# Minibinder design against the Bclasvirinae minor tail protein

Target, the minor tail protein from Bclasvirinae: MASYDYALGFDAWTGPVEKLPPQPMEPLPPGPDATTDEQDRHVRALADHTDAKRKYEAELRKLTADDANWTEQRTPLGQNKAEAQEKVDEFAALHETNPLVKNVGLYRTPVVKWELVSD

Starting binder: GEPFLFFKVDKSAEYIRRGIWRIRLTFTIVDDDGDKLVTKEIDEEEDDDEFDFEDFIDDIEDVVEELADDLDDFDDAKMLVYIDDDTIFITVKQ

Backbone model:
């Protein structure tokens, strides 16, 4: 009677794609042959990138703060708790630094049992 | 619910010579059941003087679109891209 159906649960951001700001990309490092001038330009490029990423992440936090733009997902994983937990752990590790996926966890509901109506 | 397909793209770079990098991309695809579907590796050499961020992302999105098309479930899909250093997350949804 204590049987459960287990599920992977998570929230995925499903808001308007066109509202996402352009994400900056870290500049490639200079090679070992780089001149002093090339190294200096890279230092400045990294500083500019750090500032751009900070602004991007602030905008992203604003967009993702509204709970209305998140979709709750529950994906059945069967009745074996240990196997279900393993899948949840793998999914959580995949998305550890992904701000567009959150609340990854193991969920359960009692197994549905039909009862005869005795009236 | 509506199906999701998640891509984790790991980027690594190897210096080859002045101005030239080898970019290796490893695509790991996970469906919304948590099942790992496909792993694909792509190797390319990039000239850092000609590197264009927008073209780079478009190329990754083209690979993702091709892989998602193989899964029939993602017609009219939209892509959400997030980049964290050497890791690129792409969520495909309908």

All structures and binding effects described here were computed, not measured in a laboratory.

## Trial 1: D32V+I83Y

Evaluated D32V+I83Y. This binder was predicted to bind about as strongly as the starting design, which remained the reference (the best design so far). In a shifted pose, loop residue Val32 traded a backbone hydrogen bond to target Thr75 for packing on Phe10 and Phe91. Tyr83 reached target Pro99 and Thr97, but binder Val30 left Phe91 and Leu94, so gains and losses may have cancelled.

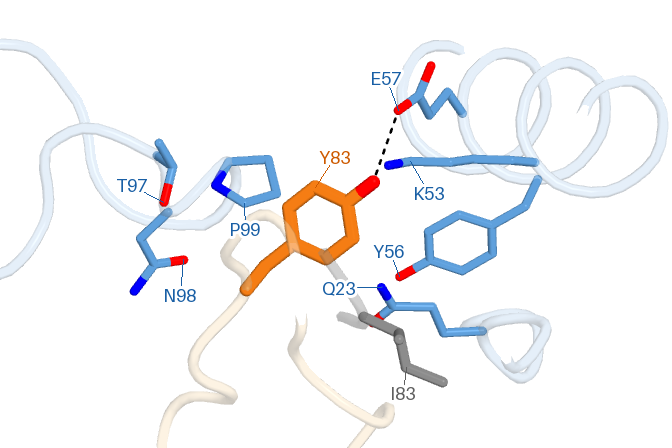
I83Y near target Gln23, Thr97 and Pro99, with the old binder laid onto the new pose (old side chain gray, new orange, target blue). Here and below, any dashes link polar atoms that lie close in one sampled model; the text counts only contacts that most of the models share.

## Trial 2: F6Y+Y82N

The F6Y+Y82N swaps sharply decreased predicted affinity and left no reliable pose. Two binder strand residues had covered largely hydrophobic patches: Phe6 on target Phe10, Phe91, His95 and Val101, and Tyr82 on Tyr56, Leu60 and Pro99. Adding a hydroxyl to one ring or removing the other ring could have disrupted that packing.

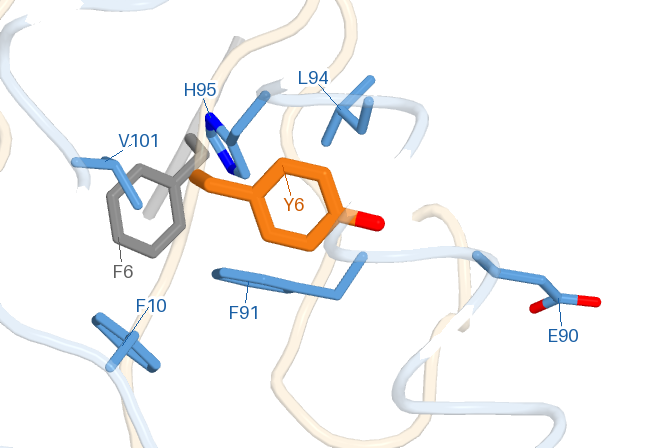
F6Y laid onto the earlier pose, near target Phe10, Phe91 and His95.

## Trial 3: R18V+D48E+L80R

Variant R18V+D48E+L80R was modelled as a severely compromised binder, without a dependable pose. Valine could not replace the salt bridge from binder Arg18 to target Glu38, and Arg80 brought charge where leucine had met target Trp13 and Val17. Either was a plausible cause, whereas binder Asp48 had only grazed target Leu28.

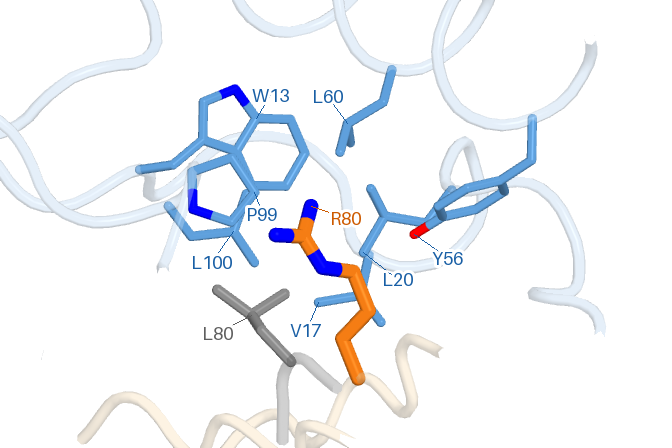
L80R laid onto the earlier pose, near target Trp13 and Val17.

## Trial 4: D33Q+F53S

Evaluated D33Q+F53S. This binder was predicted to bind more strongly and became the reference. Its loop residue 33 lost a negative charge but still lay against target Thr75, while helix residue 53 lost its ring but still touched target Met25. The unchanged partners did not explain the gain.

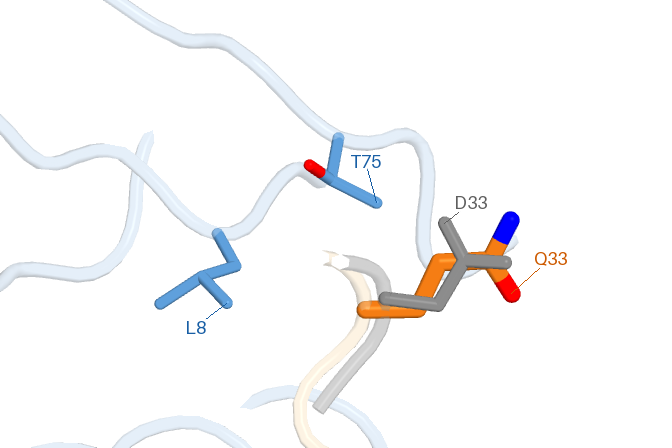
D33Q near target Leu8 and Thr75.

## Trial 5: G1S+Q33N

The G1S+Q33N swaps increased predicted affinity and were carried forward. The shorter Asn33 stayed on target Thr75, and the binder's first residue lost its faint contact with Gln73. Elsewhere, binder Glu2 lost a backbone hydrogen bond to target Gln73, while Asp84 gained a hydrogen bond to Thr97, a possible indirect benefit.

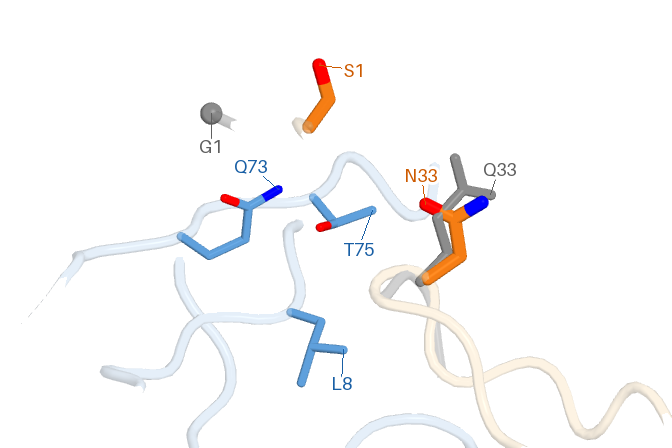
Q33N and G1S near target Leu8, Gln73 and Thr75.

## Trial 6: D48A+L80I

Variant D48A+L80I was modelled as an improved binder and became the reference. Ala48 settled on target Leu28, as did binder Ile23, while strand residue Ile80 added target Thr14 to Trp13 and Val17. Closer nonpolar packing may have helped, as may the departure of binder Asp84 and Asp86 from target Glu57 and Glu26, respectively.

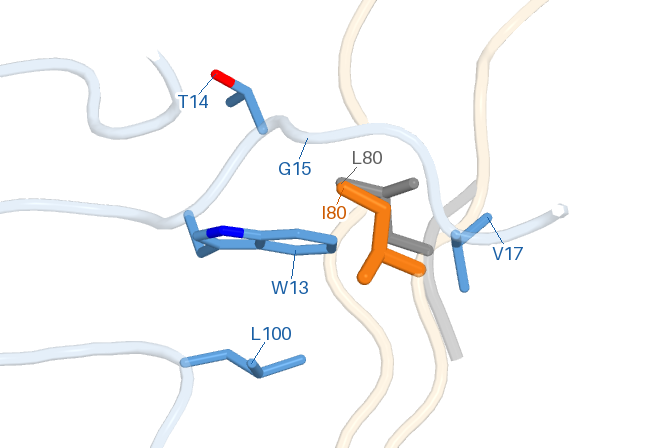
L80I near target Trp13, Thr14 and Val17.

## Trial 7: E2R+I80V

Evaluated E2R+I80V. This binder was predicted to bind far more weakly than the reference. Arg2 found no stable partner, though glutamate had only brushed target Gln73. Val80 left target Trp13, Thr14 and Val17 for Leu20, and binder Tyr82 lost its hydrogen bond to Glu57. Valine may have been too short for this patch.

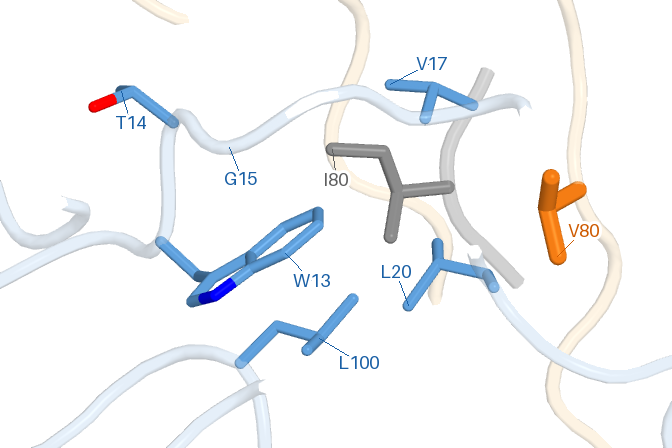
I80V near target Trp13, Val17 and Leu20.

## Trial 8: D31S+E46D

The D31S+E46D swaps greatly decreased predicted affinity. Before and after, these strand residues only skimmed target Phe91 and Leu28, respectively, so their own contacts offered no explanation. The pose moved, however, and binder Ile80 lost target Trp13, Thr14 and Val17.

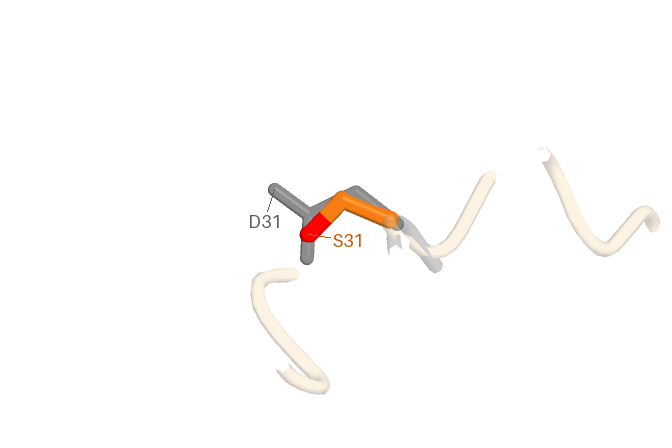
D31S, with no target residue close enough to be drawn.

## Trial 9: R18F+D85T

Variant R18F+D85T was modelled as a badly compromised binder. Loop residue Arg18 had formed a salt bridge with target Glu38 and a hydrogen bond to the target's Asp33 backbone, and phenylalanine supplied neither. Thr85 removed a negative charge near target Glu26 and touched Met25, but any benefit was apparently outweighed. The pose also shifted, displacing binder Ile80 from target Trp13.

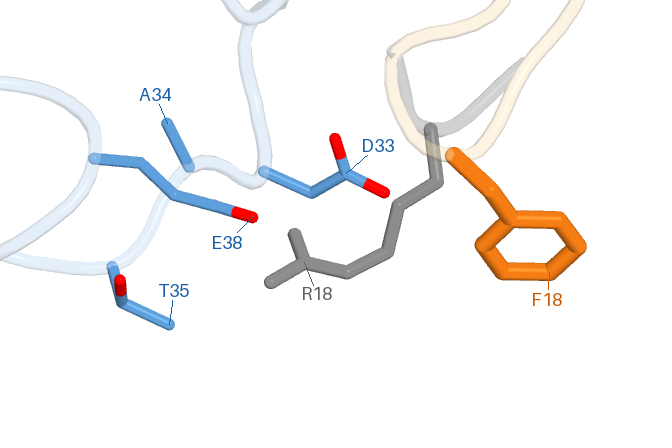
R18F near target Asp33 and Glu38.

## Trial 10: D49E+I57L+I83V

Evaluated D49E+I57L+I83V. This binder was predicted to bind more strongly and became the reference. The longer Glu49 reached a salt bridge with target Arg41, although it stayed near the like-charged Glu38. Helix residue Leu57 added target Gln23 to Met25, and Val83 kept Gln23 while gaining a backbone hydrogen bond to Lys53. Any of the three could have contributed.

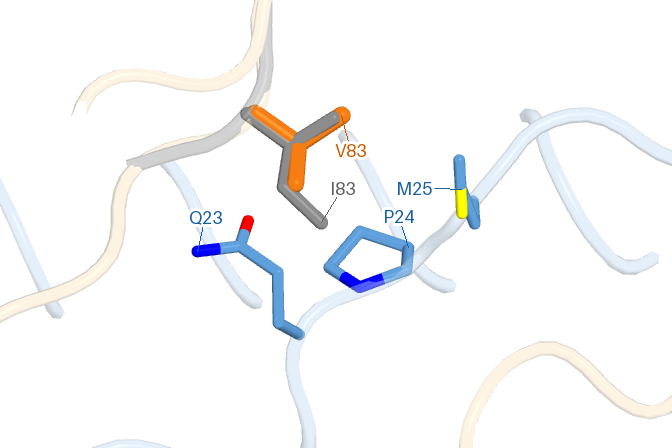
I83V near target Gln23, Pro24 and Met25.

## Trial 11: A48S+V83I

The A48S+V83I swaps steeply decreased predicted affinity. Ser48 still touched target Leu28, but brought a hydroxyl to a nonpolar contact. Ile83 moved from target Gln23 and Lys53 to Met25, and binder Lys78 lost its hydrogen bonds to the target backbone. Earlier references had carried Ile83, so any cost of isoleucine probably depended on its surroundings.

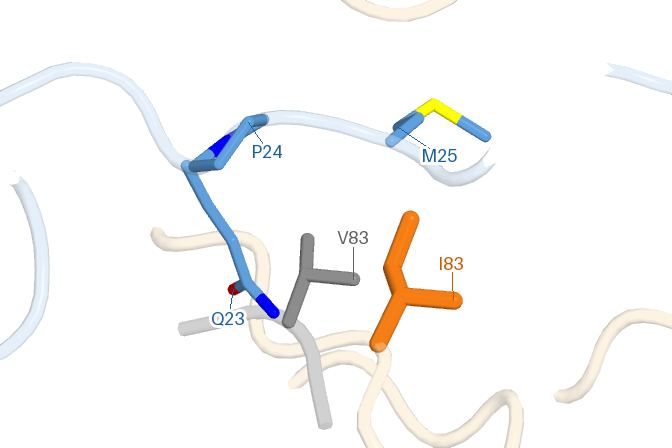
V83I near target Gln23 and Met25.

## Trial 12: K11A+G19Q+L57N

Variant K11A+G19Q+L57N was modelled as a much poorer binder, with no trustworthy pose. Binder Lys11 and Leu57 had both leaned on target Met25, which short alanine and polar asparagine would probably cover less well. Replacing Gly19, at the fringe of target Pro30 and Asp33, might also have strained its loop.

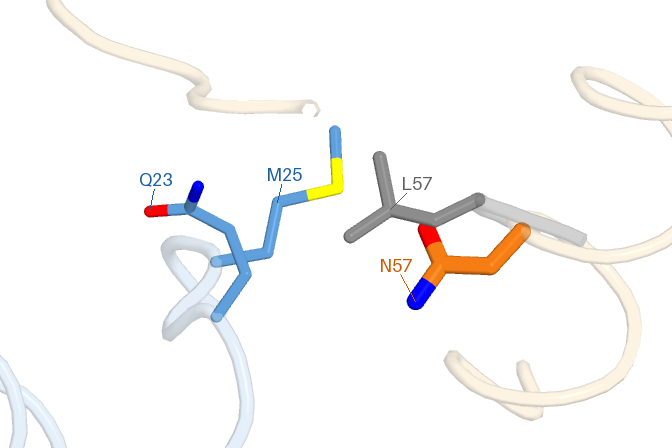
L57N laid onto the earlier pose, near target Gln23 and Met25.

## Trial 13: N33D+D43E

Evaluated N33D+D43E. This binder was predicted to bind about as strongly as the reference, which was retained. Binder residue 33 still rested on target Thr75, and strand residue 43 had no lasting target contact in either form. Restoring the original aspartate at little apparent cost suggested that charge at position 33 mattered little.

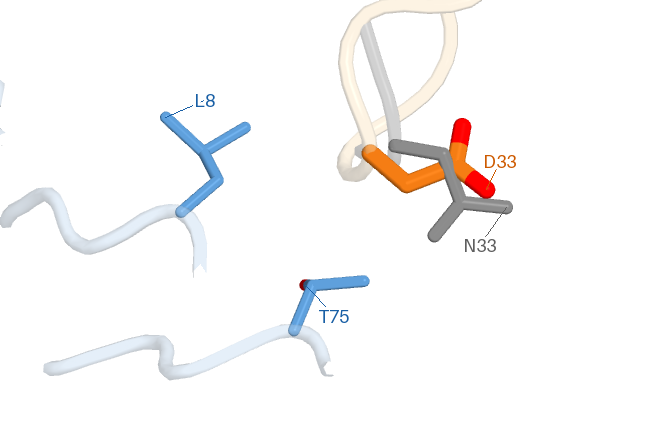
N33D near target Leu8 and Thr75.

## Trial 14: D32Q+D84G

The D32Q+D84G swaps greatly decreased predicted affinity. Binder Asp32 had lain against target Phe10 and made a backbone hydrogen bond to Thr75, whereas glutamine only grazed them. Gly84 lost the hydrogen bond to target Thr97 and may have loosened its strand. Since Val32 had been tolerated alongside I83Y, losing Asp32 was not clearly the cause.

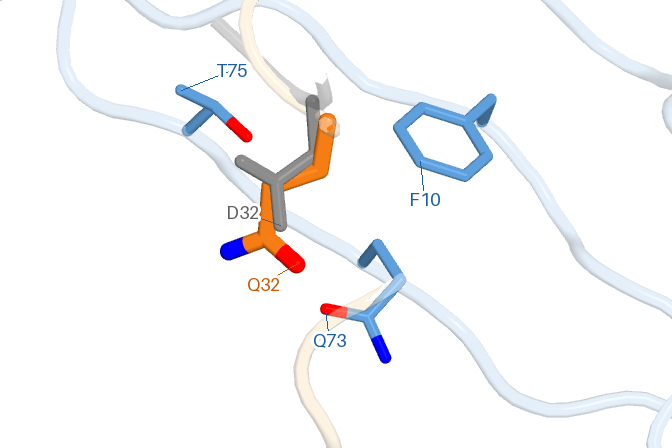
D32Q near target Phe10 and Thr75.

## Trial 15: I88Q+F89Y

Variant I88Q+F89Y was modelled as a severely compromised binder. Both strand positions disengaged as the pose shifted: Ile88 had just reached target Met25, and Phe89 had rested on Thr97 and Asn98. The added polarity may have disturbed the interface or the binder's own packing.

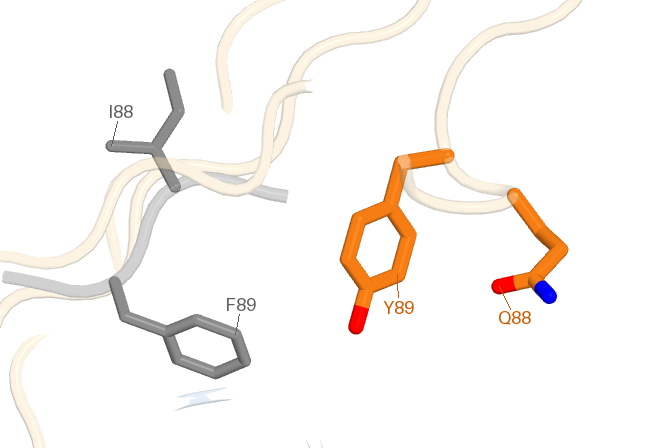
F89Y and I88Q, with the old binder laid onto the new pose and no target residue close enough to be drawn.

## Trial 16: S1N+F51H

Evaluated S1N+F51H. This binder was predicted to bind far more weakly than the reference. Residue 1 remained marginal at target Gln73. Loop residue His51 still met target Leu28, but its smaller, more polar ring probably suited leucine less well than phenylalanine had. Binder Tyr15 also stopped packing against target Asp33.

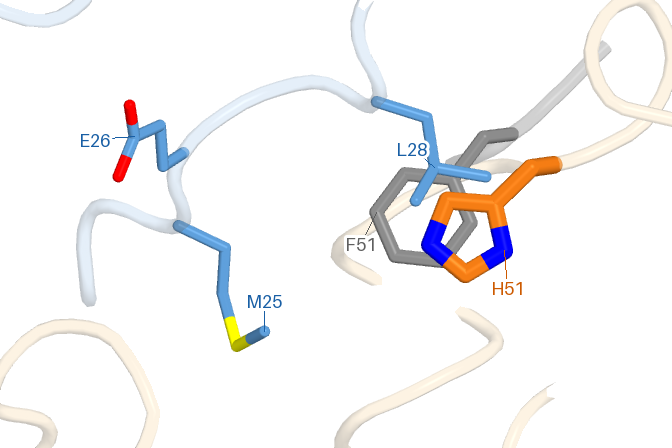
F51H near target Met25, Glu26 and Leu28.

## Trial 17: F6Y+Y82F

The F6Y+Y82F swaps sharply decreased predicted affinity. Tyr6 lost target Ala12 and Phe91. Phe82 kept target Leu60 and Pro99, but lost Tyr56, Leu100 and, lacking a hydroxyl, the hydrogen bond to Glu57. A hydroxyl thus seemed unwelcome at binder position 6 and useful at 82, although neither swap was tried alone.

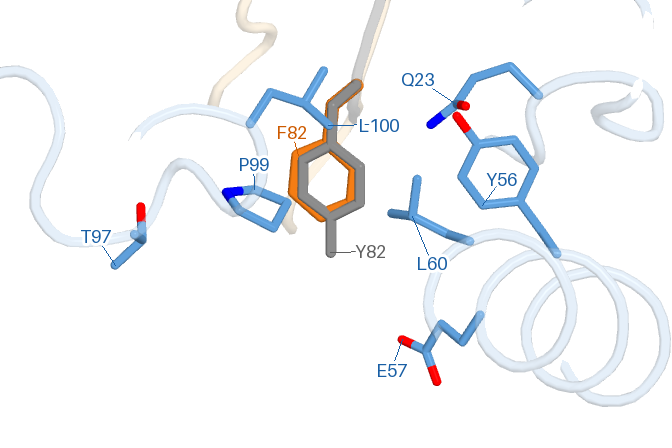
Y82F near target Tyr56, Glu57, Leu60 and Pro99.

## Trial 18: V30I+F51I

Variant V30I+F51I was modelled as a badly compromised binder. Strand residue Ile30 kept target Leu94 but lost Phe91. Ile51 hardly reached target Leu28, which also lost binder Ile23. Together with the histidine result, this suggested that position 51 needed both bulk and hydrophobicity.

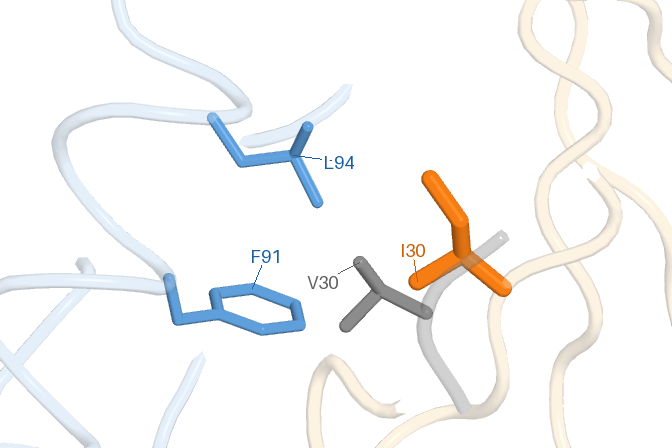
V30I near target Phe91 and Leu94.

## Trial 19: R18K+F89D

Evaluated R18K+F89D. This binder was predicted to bind far more weakly than the reference. Lys18 kept the positive charge but lost arginine's hydrogen bonds to target Asp33 and its salt bridges with Asp33 and Glu38, suggesting that the forked guanidinium group mattered. Asp89 also lost the ring's packing on target Thr97 and Asn98, so the cause could not be separated.

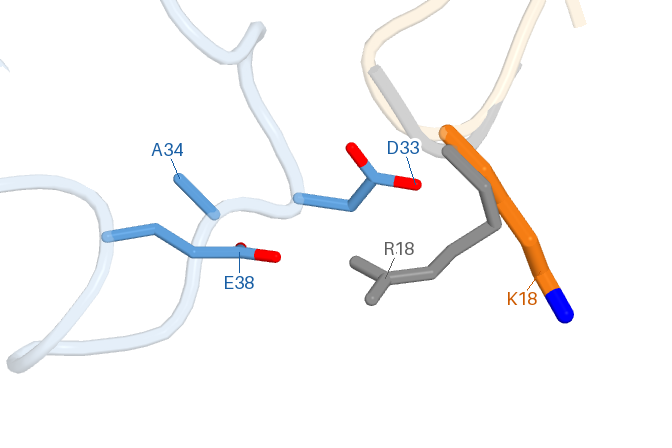
R18K near target Asp33 and Glu38.

## What the predictions favored

The best design came from trial 10 and carried G1S+D33N+D48A+D49E+F53S+I57L+L80I+I83V. It had a confidently modelled interface and was predicted to bind far more strongly than the start.

Final binder: SEPFLFFKVDKSAEYIRRGIWRIRLTFTIVDDNGDKLVTKEIDEEEDAEEFDSEDFLDDIEDVVEELADDLDDFDDAKMIVYVDDDTIFITVKQ

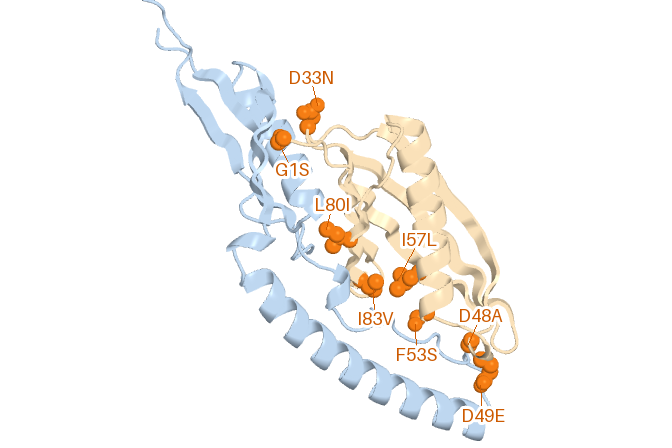
The final complex, with the target pale blue, the binder pale orange and side chains that differ from the start as orange spheres.

Because swaps always came in groups, each positional preference was an inference. The predictions favored aromatic anchors on the binder: Phe6 on the target's Phe10 and Phe91 patch, Phe51 on Leu28, Phe89 on Thr97 and Asn98, and Tyr82 packed against Tyr56, Leu60 and Pro99 while hydrogen bonding to Glu57.

Around these, they favored closely fitted aliphatic side chains: binder Val30 on target Phe91 and Leu94, Ala48 on Leu28, Leu57 and Val83 beside Gln23, and Ile80 on Trp13 and Val17. The preferred charge pairs included binder Arg18 with target Asp33 and Glu38, and binder Glu49 with target Arg41. Binder position 33 accepted either asparagine or aspartate.

The predictions argued against replacing binder Arg18, even with lysine, adding polarity at hydrophobic contacts, shortening Ile80, or altering the aromatic anchors. Even swaps at the edge of the interface could accompany a shifted pose and a large predicted loss.